Editing a Three-Dimensional Fit: A Small Helical Binder on Cytidine Deaminase

The target is cytidine deaminase, and the sequence shown may be one domain of it.

Target sequence: MNYLDLLEEAKKASAMAYAPYSQFPVGAALLTASGEVFTGCNVENASYGLTICAERVAVTKAVSAGFREFKAIAVFAPTGEPVSPCGACRQVLAEFSPDGEVIMGNGKGDYVVAKVAELLPGAFSLKTDKNSR

Starting binder, the first current lead: SKREEIRAFFDQILDPAALDFRLVNLYLGREMEEALRAYDAERALRVAEEHRRRHGRDQMTMMYIAKFKELLQ

A model of the two together, with the target as the first chain:
């Protein structure tokens, strides 16, 4: 399964999103080290902190099924820019697979790839950082 | 009133019995805490939009941006 195949699974999952508060549907597809795929979509809540991001749905499904080593996770939203995991999802992904790949896609077939560990400290940006020394 | 709506929403985020500041930090970045504690919805929106600009679009940031915009209408 290549990056584009995993992104297509994430795209299919995003169609199920419950996102009335953001109107920002997101899907995720997690590939385990042994080749299983688990999908998720965002499930928003009126109490925003109780929202479960698509990535965390996919991770919790995989762990509940007995898989704790992840090779990659694709994250998709039907927007013009690649979508990235939120800080909580970065922390949850890092718990299991800091060397795993995050594939951040958009509705145009573009994607960006980074390792979980590169995203976690908040020091890595997908855009130019103008903070000088 | 908009002031009452802002207070209710920010109180929900800041409630020490129900809200973990580490979670807010993970969702919106450390700079959001000052705006929340000041009940400053305009600053909260600016911080959330800067967080999006630096780290990309993500579900939680977009959810909060939409709410802060609503509170400021």

Everything that follows is computed, not measured: a model generates each interface, and the predicted effect on binding comes from scoring that model.

Trial 1. We begin in the loop before the binder's helix 4, with the edit Arg57Pro. The Arg57Pro variant shows essentially unchanged predicted binding, so the current lead stays. Arg57 packs against the target's Phe24 and Glu81, while its backbone hydrogen-bonds to Ser84. Pro57 gives up Phe24 but keeps Glu81 and the backbone bonds. Nearby, the binder's Arg52 forms a salt bridge with Glu81, which may help make up for the lost positive charge.

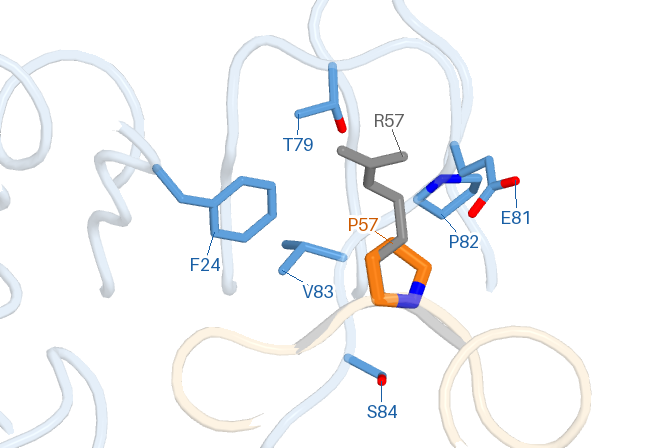
Close-up of Arg57Pro, with the old side chain in gray, the new one in orange, and target residues including Phe24, Glu81 and Ser84 in blue. Each close-up shows one of several predicted models, with close polar atoms joined by dashes; the discussion ignores those that don't recur across predictions.

Trial 2. Four edits arrive together: Leu26Pro in helix 2, Asp58Ser in the loop, and Met62Asn and Met63Leu in helix 4. Together they may render the binder less potent, by prediction, than the current lead, which we keep. In that lead, Leu26 bonds to Gly87 through its backbone and packs on Ala88; Asp58 sits on Pro85 and Cys86; Met62 covers Phe24; and Met63 reaches Tyr21, Ser22, Glu44, Tyr48 and Thr51. The edited model settles on no reliable interface, so there are no new contacts to read, and nothing here separates the four.

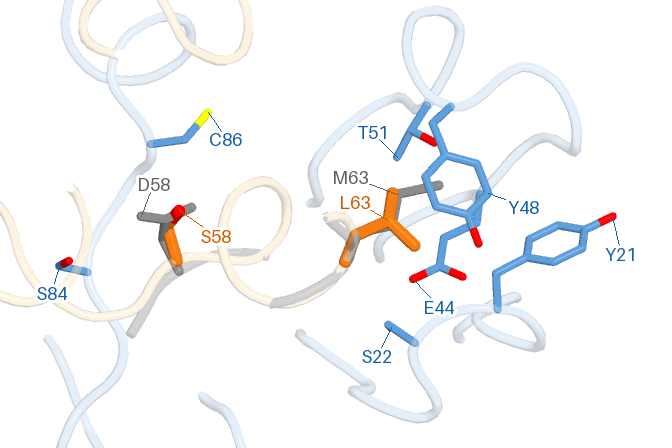
Close-up of Met63Leu and Asp58Ser, with target residues including Tyr21, Tyr48, Ser84 and Cys86.

Trial 3. Again four edits: Phe9Tyr in helix 1, Tyr27Trp in helix 2, Arg54Gln in helix 3, and Gln59Pro at the start of helix 4. With them, the binder is predicted to bind the target less tightly, and the lead does not change. Before the edits, Phe9 packs on Tyr48; Tyr27 hydrogen-bonds to the backbone of Gly49 and packs on Cys86 and Ala88; Gln59 lies against Val26, Asn42 and Cys53. Arg54 has no steady contact. Afterward the placement is too uncertain to interpret, so the loss belongs to the group.

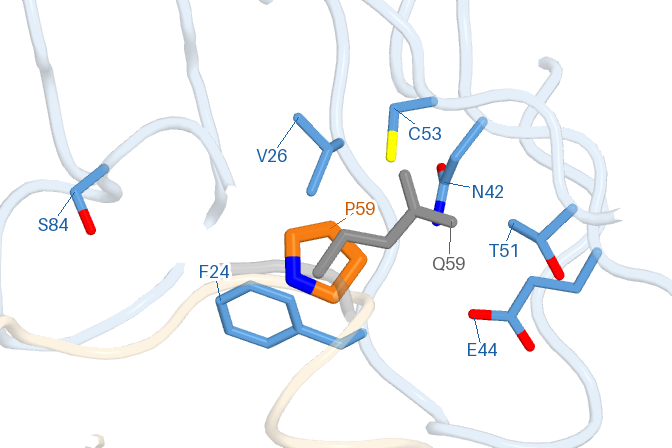
Close-up of Gln59Pro, with target residues including Val26, Asn42, Glu44 and Cys53.

Trial 4. Now the loop edit Asp58Ser, by itself. With Asp58Ser in place, predicted binding is about the same as for the current lead, and that lead carries on. Asp58 packs on Pro85 and Cys86; Ser58 keeps only Cys86. Elsewhere, Gln59 gains a hydrogen bond to Glu44 but leaves Cys53, and Gln12 loses its bond to Ser47. Both side chains at 58 are small and polar, which may be why the exchange matters so little.

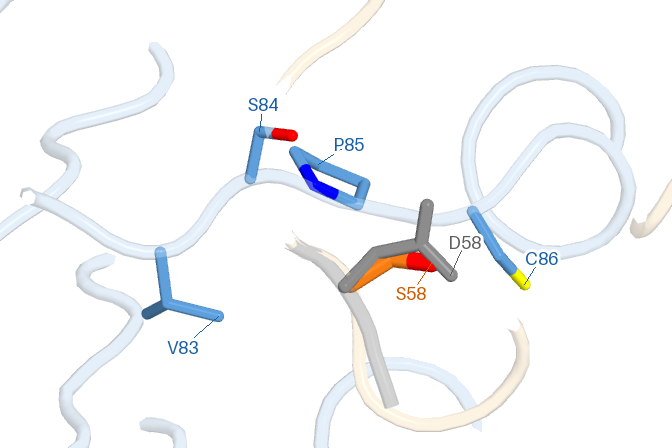
Close-up of Asp58Ser, with target residues Val83, Ser84, Pro85 and Cys86.

Trial 5. In helix 3, the edit is Arg53Ala. The Arg53Ala variant shows unchanged predicted binding, more or less, and we keep the lead we have. Neither Arg53 nor Ala53 holds a steady contact with the target. The likely reason is simple: there is no contact here to lose. The one change is at a distance, where the binder's Leu23 now packs on Gly49.

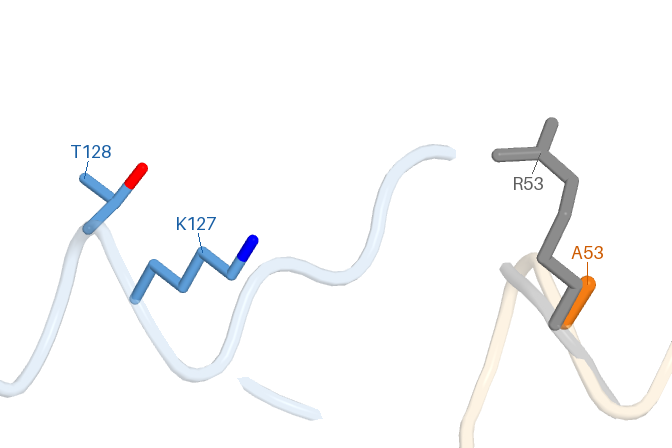
Close-up of Arg53Ala, with target residues Lys127 and Thr128.

Trial 6. On to helix 4 and the edit Met62Gln. It may render the binder about as potent as the current lead, again by prediction, so nothing is carried forward. Met62 packs on Phe24, and so does Gln62. The two side chains are similar in length, which may let glutamine cover the same ring despite its polarity. Leu23 also picks up Gly49.

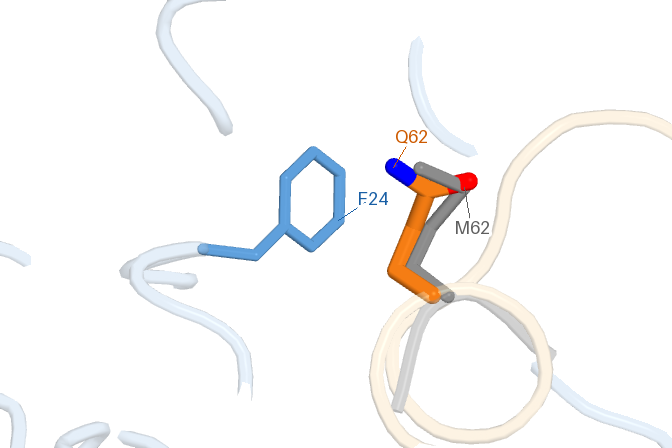
Close-up of Met62Gln, with target residue Phe24.

Trial 7. Four edits: His55Phe in helix 3, Arg57Phe in the loop, and Met63Val and Tyr64Phe in helix 4. With these, the binder is predicted to bind the target less tightly, and the lead holds. In it, His55 uses its backbone to bond with Ser84 and Arg90, Arg57 has the contacts described in trial 1, Met63 spans its five-residue patch, and Tyr64 packs on Tyr48. The new model offers no dependable pose. Trial 1 suggests that losing the arginine need not be costly, but which edit does the damage remains open.

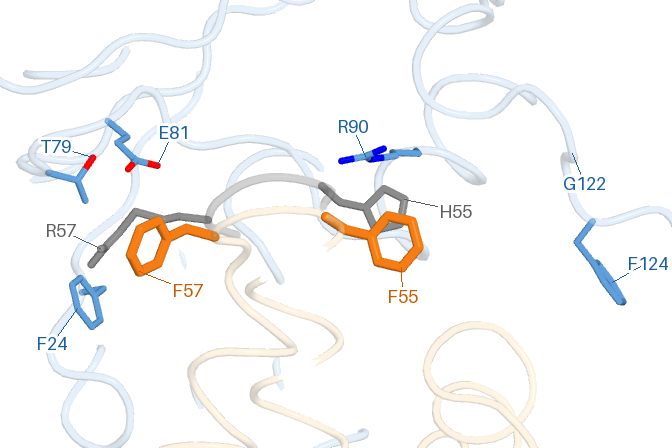
Close-up of Arg57Phe and His55Phe, with target residues including Phe24, Glu81, Arg90 and Phe124.

Trial 8. One edit, Met63His, in the middle of helix 4. With Met63His in place, predicted binding is weaker than for the current lead, which therefore stays. Met63 touches Tyr21, Ser22, Glu44, Tyr48 and Thr51. With His63, the model no longer commits to an interface. A plausible reason is that histidine is more polar than methionine and less suited to packing between the two tyrosines.

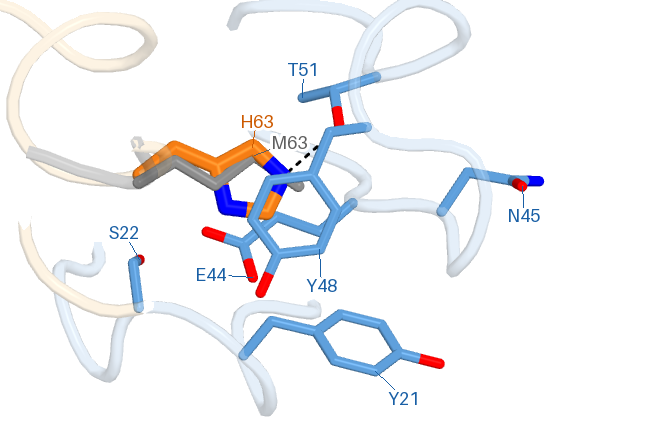
Close-up of Met63His, with target residues including Tyr21, Glu44, Tyr48 and Thr51.

Trial 9. Back to helix 1, for Gln12Glu. The Gln12Glu variant shows predicted binding on a par with the current lead, so the lead is unchanged. Gln12 both hydrogen-bonds to and packs on Ser47; Glu12 keeps the hydrogen bond but not the packing. Both side chains are polar and close in size, which probably explains why the bond survives the added negative charge.

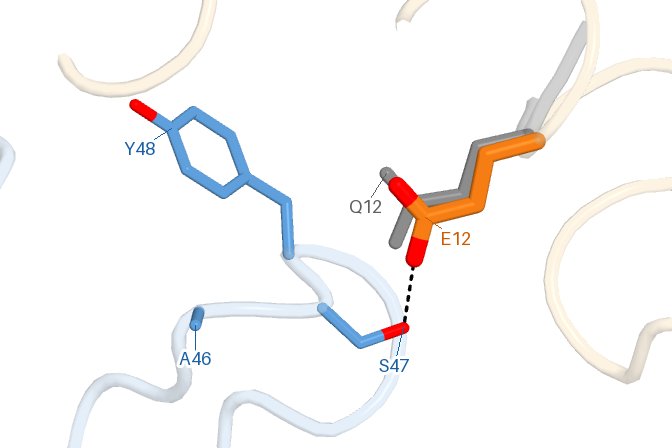
Close-up of Gln12Glu, with target residues Ala46, Ser47 and Tyr48.

Trial 10. Further along helix 4, the edit is Lys67Glu. It may render the binder less potent than the current lead, as predicted, and it is not carried forward. Lys67 packs on Tyr48; with Glu67, no trustworthy contacts remain to describe. The edit turns a positive charge into a negative one, and that reversal may be the problem, though a single packing contact cannot prove it.

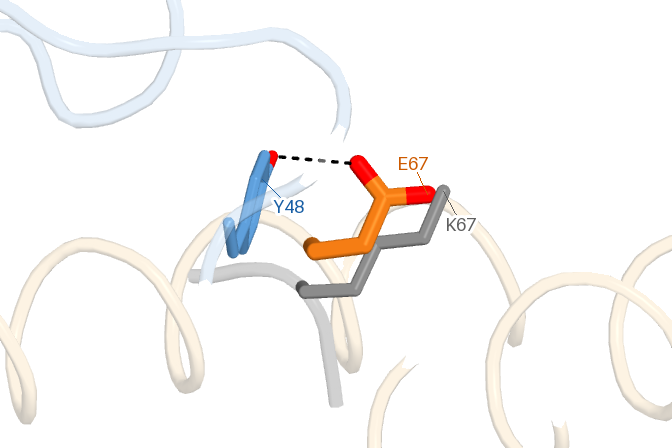
Close-up of Lys67Glu, with target residue Tyr48.

Trial 11. Four edits once more: Leu23Lys in helix 1, Arg54Lys in helix 3, and Met62Ile and Met63Leu in helix 4. With them, the binder is predicted to bind the target just about as tightly, and the lead remains. Ile62 still packs on Phe24. Leu63 keeps Tyr21, Ser22, Tyr48 and Thr51 but drops Glu44. Leu23 only grazes Gly49 to begin with, and Lys23 has no steady contact; position 54 has none either way. Contacts from Leu26, Tyr27 and His55 also fall away. The shared nonpolar character of the helix 4 replacements may help hold the interface together.

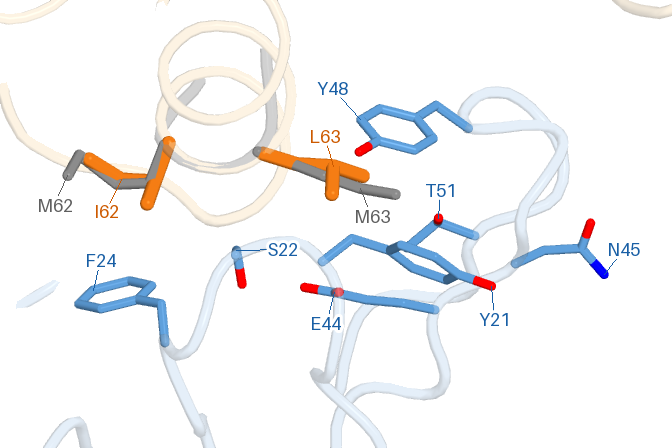
Close-up of Met63Leu and Met62Ile, with target residues including Tyr21, Phe24, Tyr48 and Thr51.

Trial 12. At the start of helix 4, the edit Gln59Phe. With Gln59Phe in place, predicted binding is weaker than for the current lead, so Gln59 stays. Gln59 lies against Val26, Asn42 and Cys53. Phe59 leaves the model without a settled interface. Phenylalanine is bulky and its side chain cannot hydrogen-bond as glutamine's can, perhaps a poor match for a site that includes Asn42.

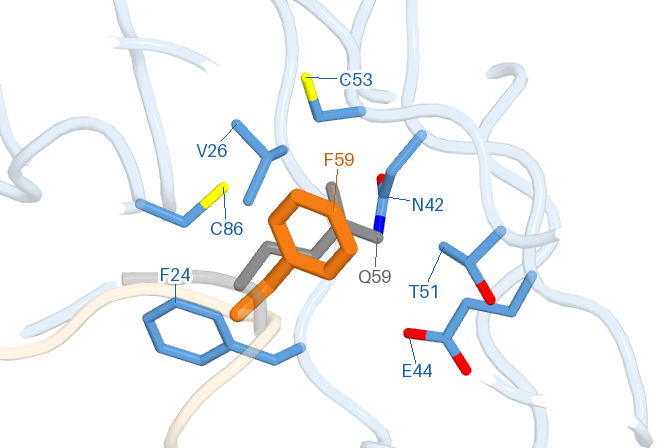
Close-up of Gln59Phe, with target residues including Val26, Asn42, Glu44 and Cys53.

Trial 13. Four edits: Gln12Thr in helix 1, Arg57Asn in the loop, and Met63Tyr and Lys67Val in helix 4. The combined variant shows poorer predicted binding, and we return to the same lead. The edits touch the Ser47 contact of Gln12, the Phe24 and Glu81 contacts of Arg57, the broad patch under Met63, and the Tyr48 contact of Lys67. None can be followed into the new model, whose interface is unreliable, and the blame cannot be divided.

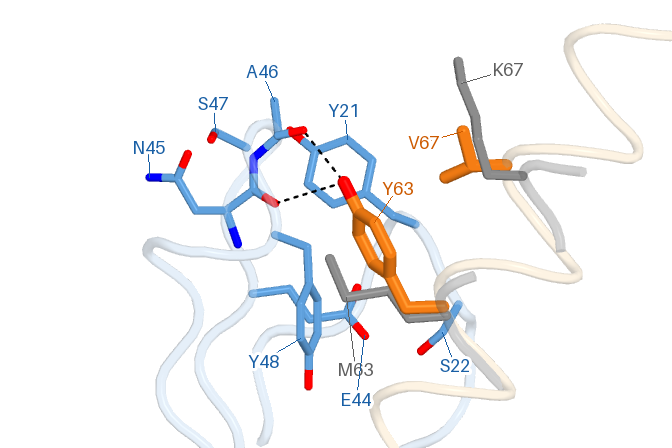
Close-up of Met63Tyr and Lys67Val, with target residues including Tyr21, Glu44, Ser47 and Tyr48.

Trial 14. Position 63 again, now with Met63Asn. This edit may render the binder less potent than the current lead, in the model's estimate, and the lead stands. Met63 has its five target neighbors; Asn63 has no confidently modeled ones. Asparagine is shorter and more polar, so it probably cannot replace methionine's broad nonpolar packing.

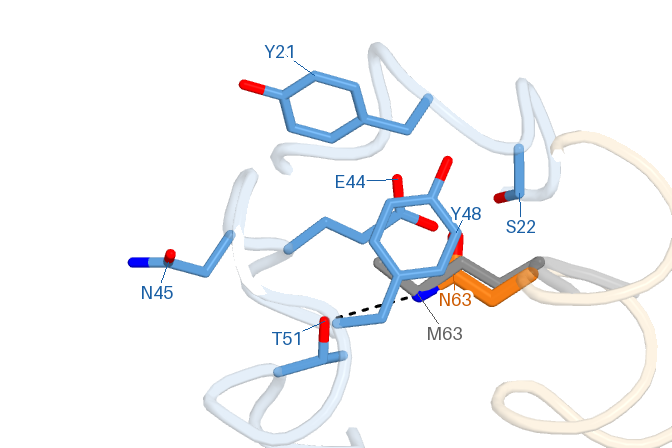
Close-up of Met63Asn, with target residues including Tyr21, Glu44, Tyr48 and Thr51.

Trial 15. In the loop, the edit Arg57Leu. With Arg57Leu, the binder is predicted to bind the target about as tightly as before, and the lead is retained. Leu57 packs on Phe24, Glu81 and also Thr79, and the backbone bonds to Ser84 persist. Arg52 again forms a salt bridge with Glu81, while Gln59 trades Cys53 for Phe24 and Met62 leaves Phe24. The retained backbone bonds may explain why this position tolerates the change.

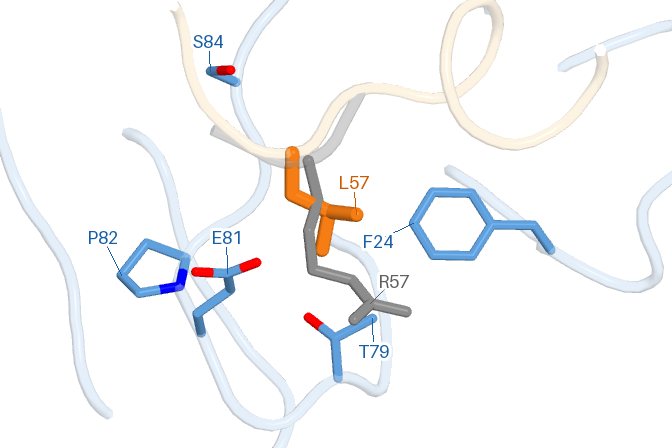
Close-up of Arg57Leu, with target residues including Phe24, Thr79, Glu81 and Ser84.

Trial 16. Position 59 returns with Gln59His. With Gln59His in place, predicted binding is stronger than for the current lead, a plain improvement, and His59 is carried forward. Gln59 packs on Val26, Asn42 and Cys53. His59 leaves Val26, keeps the other two, and adds packing on Glu44 plus hydrogen bonds to Asn42 and Glu44. A polar ring that can both pack and hydrogen-bond seems to suit these neighbors. Tyr27 loses its bond to the backbone of Gly49, evidently without canceling the gain.

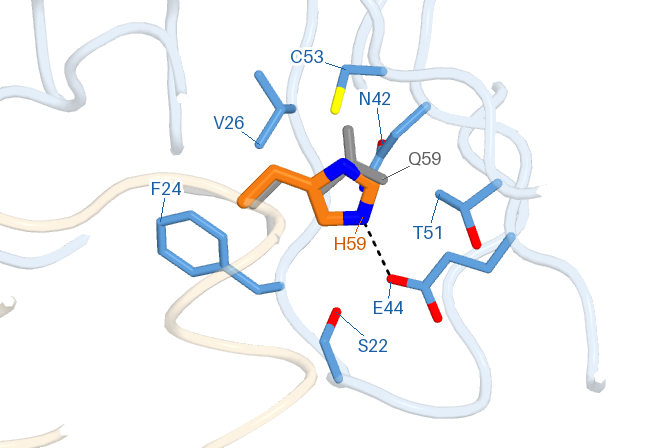
Close-up of Gln59His, with target residues including Val26, Asn42, Glu44 and Cys53.

Trial 17. Four edits on the His59 lead: Pro16Ile in helix 1, His55Tyr in helix 3, and Arg57Pro and Asp58Ser in the loop. This variant shows far better predicted binding, and all four edits are carried forward. Pro16 has no steady contact; Ile16 packs on Tyr48 and Gly49. His55 hardly meets Ser84, whereas Tyr55 makes a backbone hydrogen bond to it. Pro57 keeps Phe24 and the Ser84 bonds, adding Glu81 but losing arginine's side-chain bond to the backbone of Thr79. Ser58 stays on Cys86. Nearby, Asp20 now packs on Cys86 and hydrogen-bonds to the backbones of Gly87 and Ala88. Added nonpolar contact from Ile16 may contribute, but the group is not separated. Arg57Pro and Asp58Ser each made little difference alone, though that was on the earlier lead.

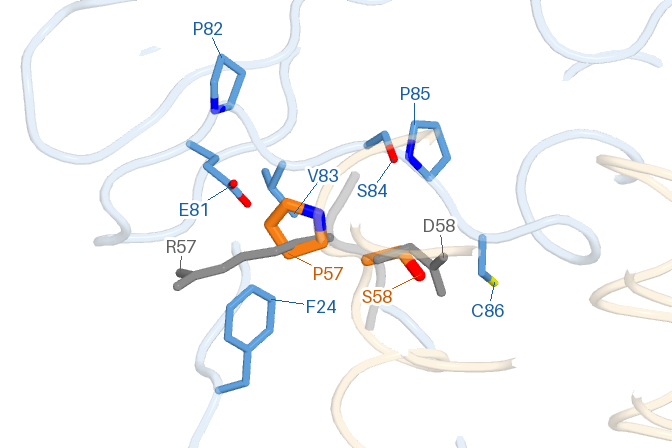
Close-up of Arg57Pro and Asp58Ser, with target residues including Phe24, Glu81, Ser84 and Cys86.

The last variant is the overall best by prediction, carrying Pro16Ile, His55Tyr, Arg57Pro, Asp58Ser and Gln59His.

Final binder: SKREEIRAFFDQILDIAALDFRLVNLYLGREMEEALRAYDAERALRVAEEHRRRYGPSHMTMMYIAKFKELLQ

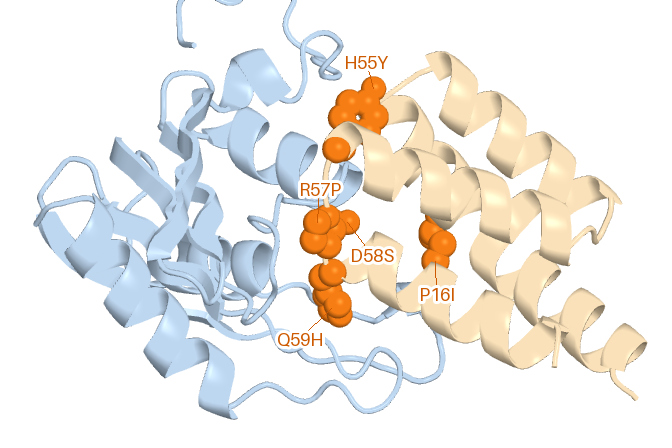
The whole final complex, with the target in pale blue, the binder in pale orange, and the side chains that differ from the start as orange spheres.

So what does this target want from a binder? The predictions favor a helix 4 that does two jobs. At position 59, they favor a polar side chain that can hydrogen-bond to Asn42 and Glu44 while packing nearby: histidine does best, glutamine is workable, and phenylalanine is one to avoid. Proline there was seen only in a losing group.

At position 63, they favor a long, nonpolar side chain against Tyr21, Tyr48 and Thr51. Methionine is the safe choice. Leucine is less certain, holding level in one group and losing in another. Histidine and asparagine are best avoided, while valine and tyrosine appeared only in losing groups. At position 67, keep lysine beside Tyr48 and avoid glutamate; valine is untested alone.

Elsewhere there is more freedom. Position 62 accepts glutamine, and isoleucine held level within a group. Position 12 accepts glutamate, and position 53 accepts alanine. In the loop, proline or leucine can replace Arg57 while the backbone keeps its hold on Ser84, and serine can replace Asp58.

Finally, the predictions favor isoleucine at 16 and tyrosine at 55 as part of the winning combination. Testing each alone would show how much either one matters.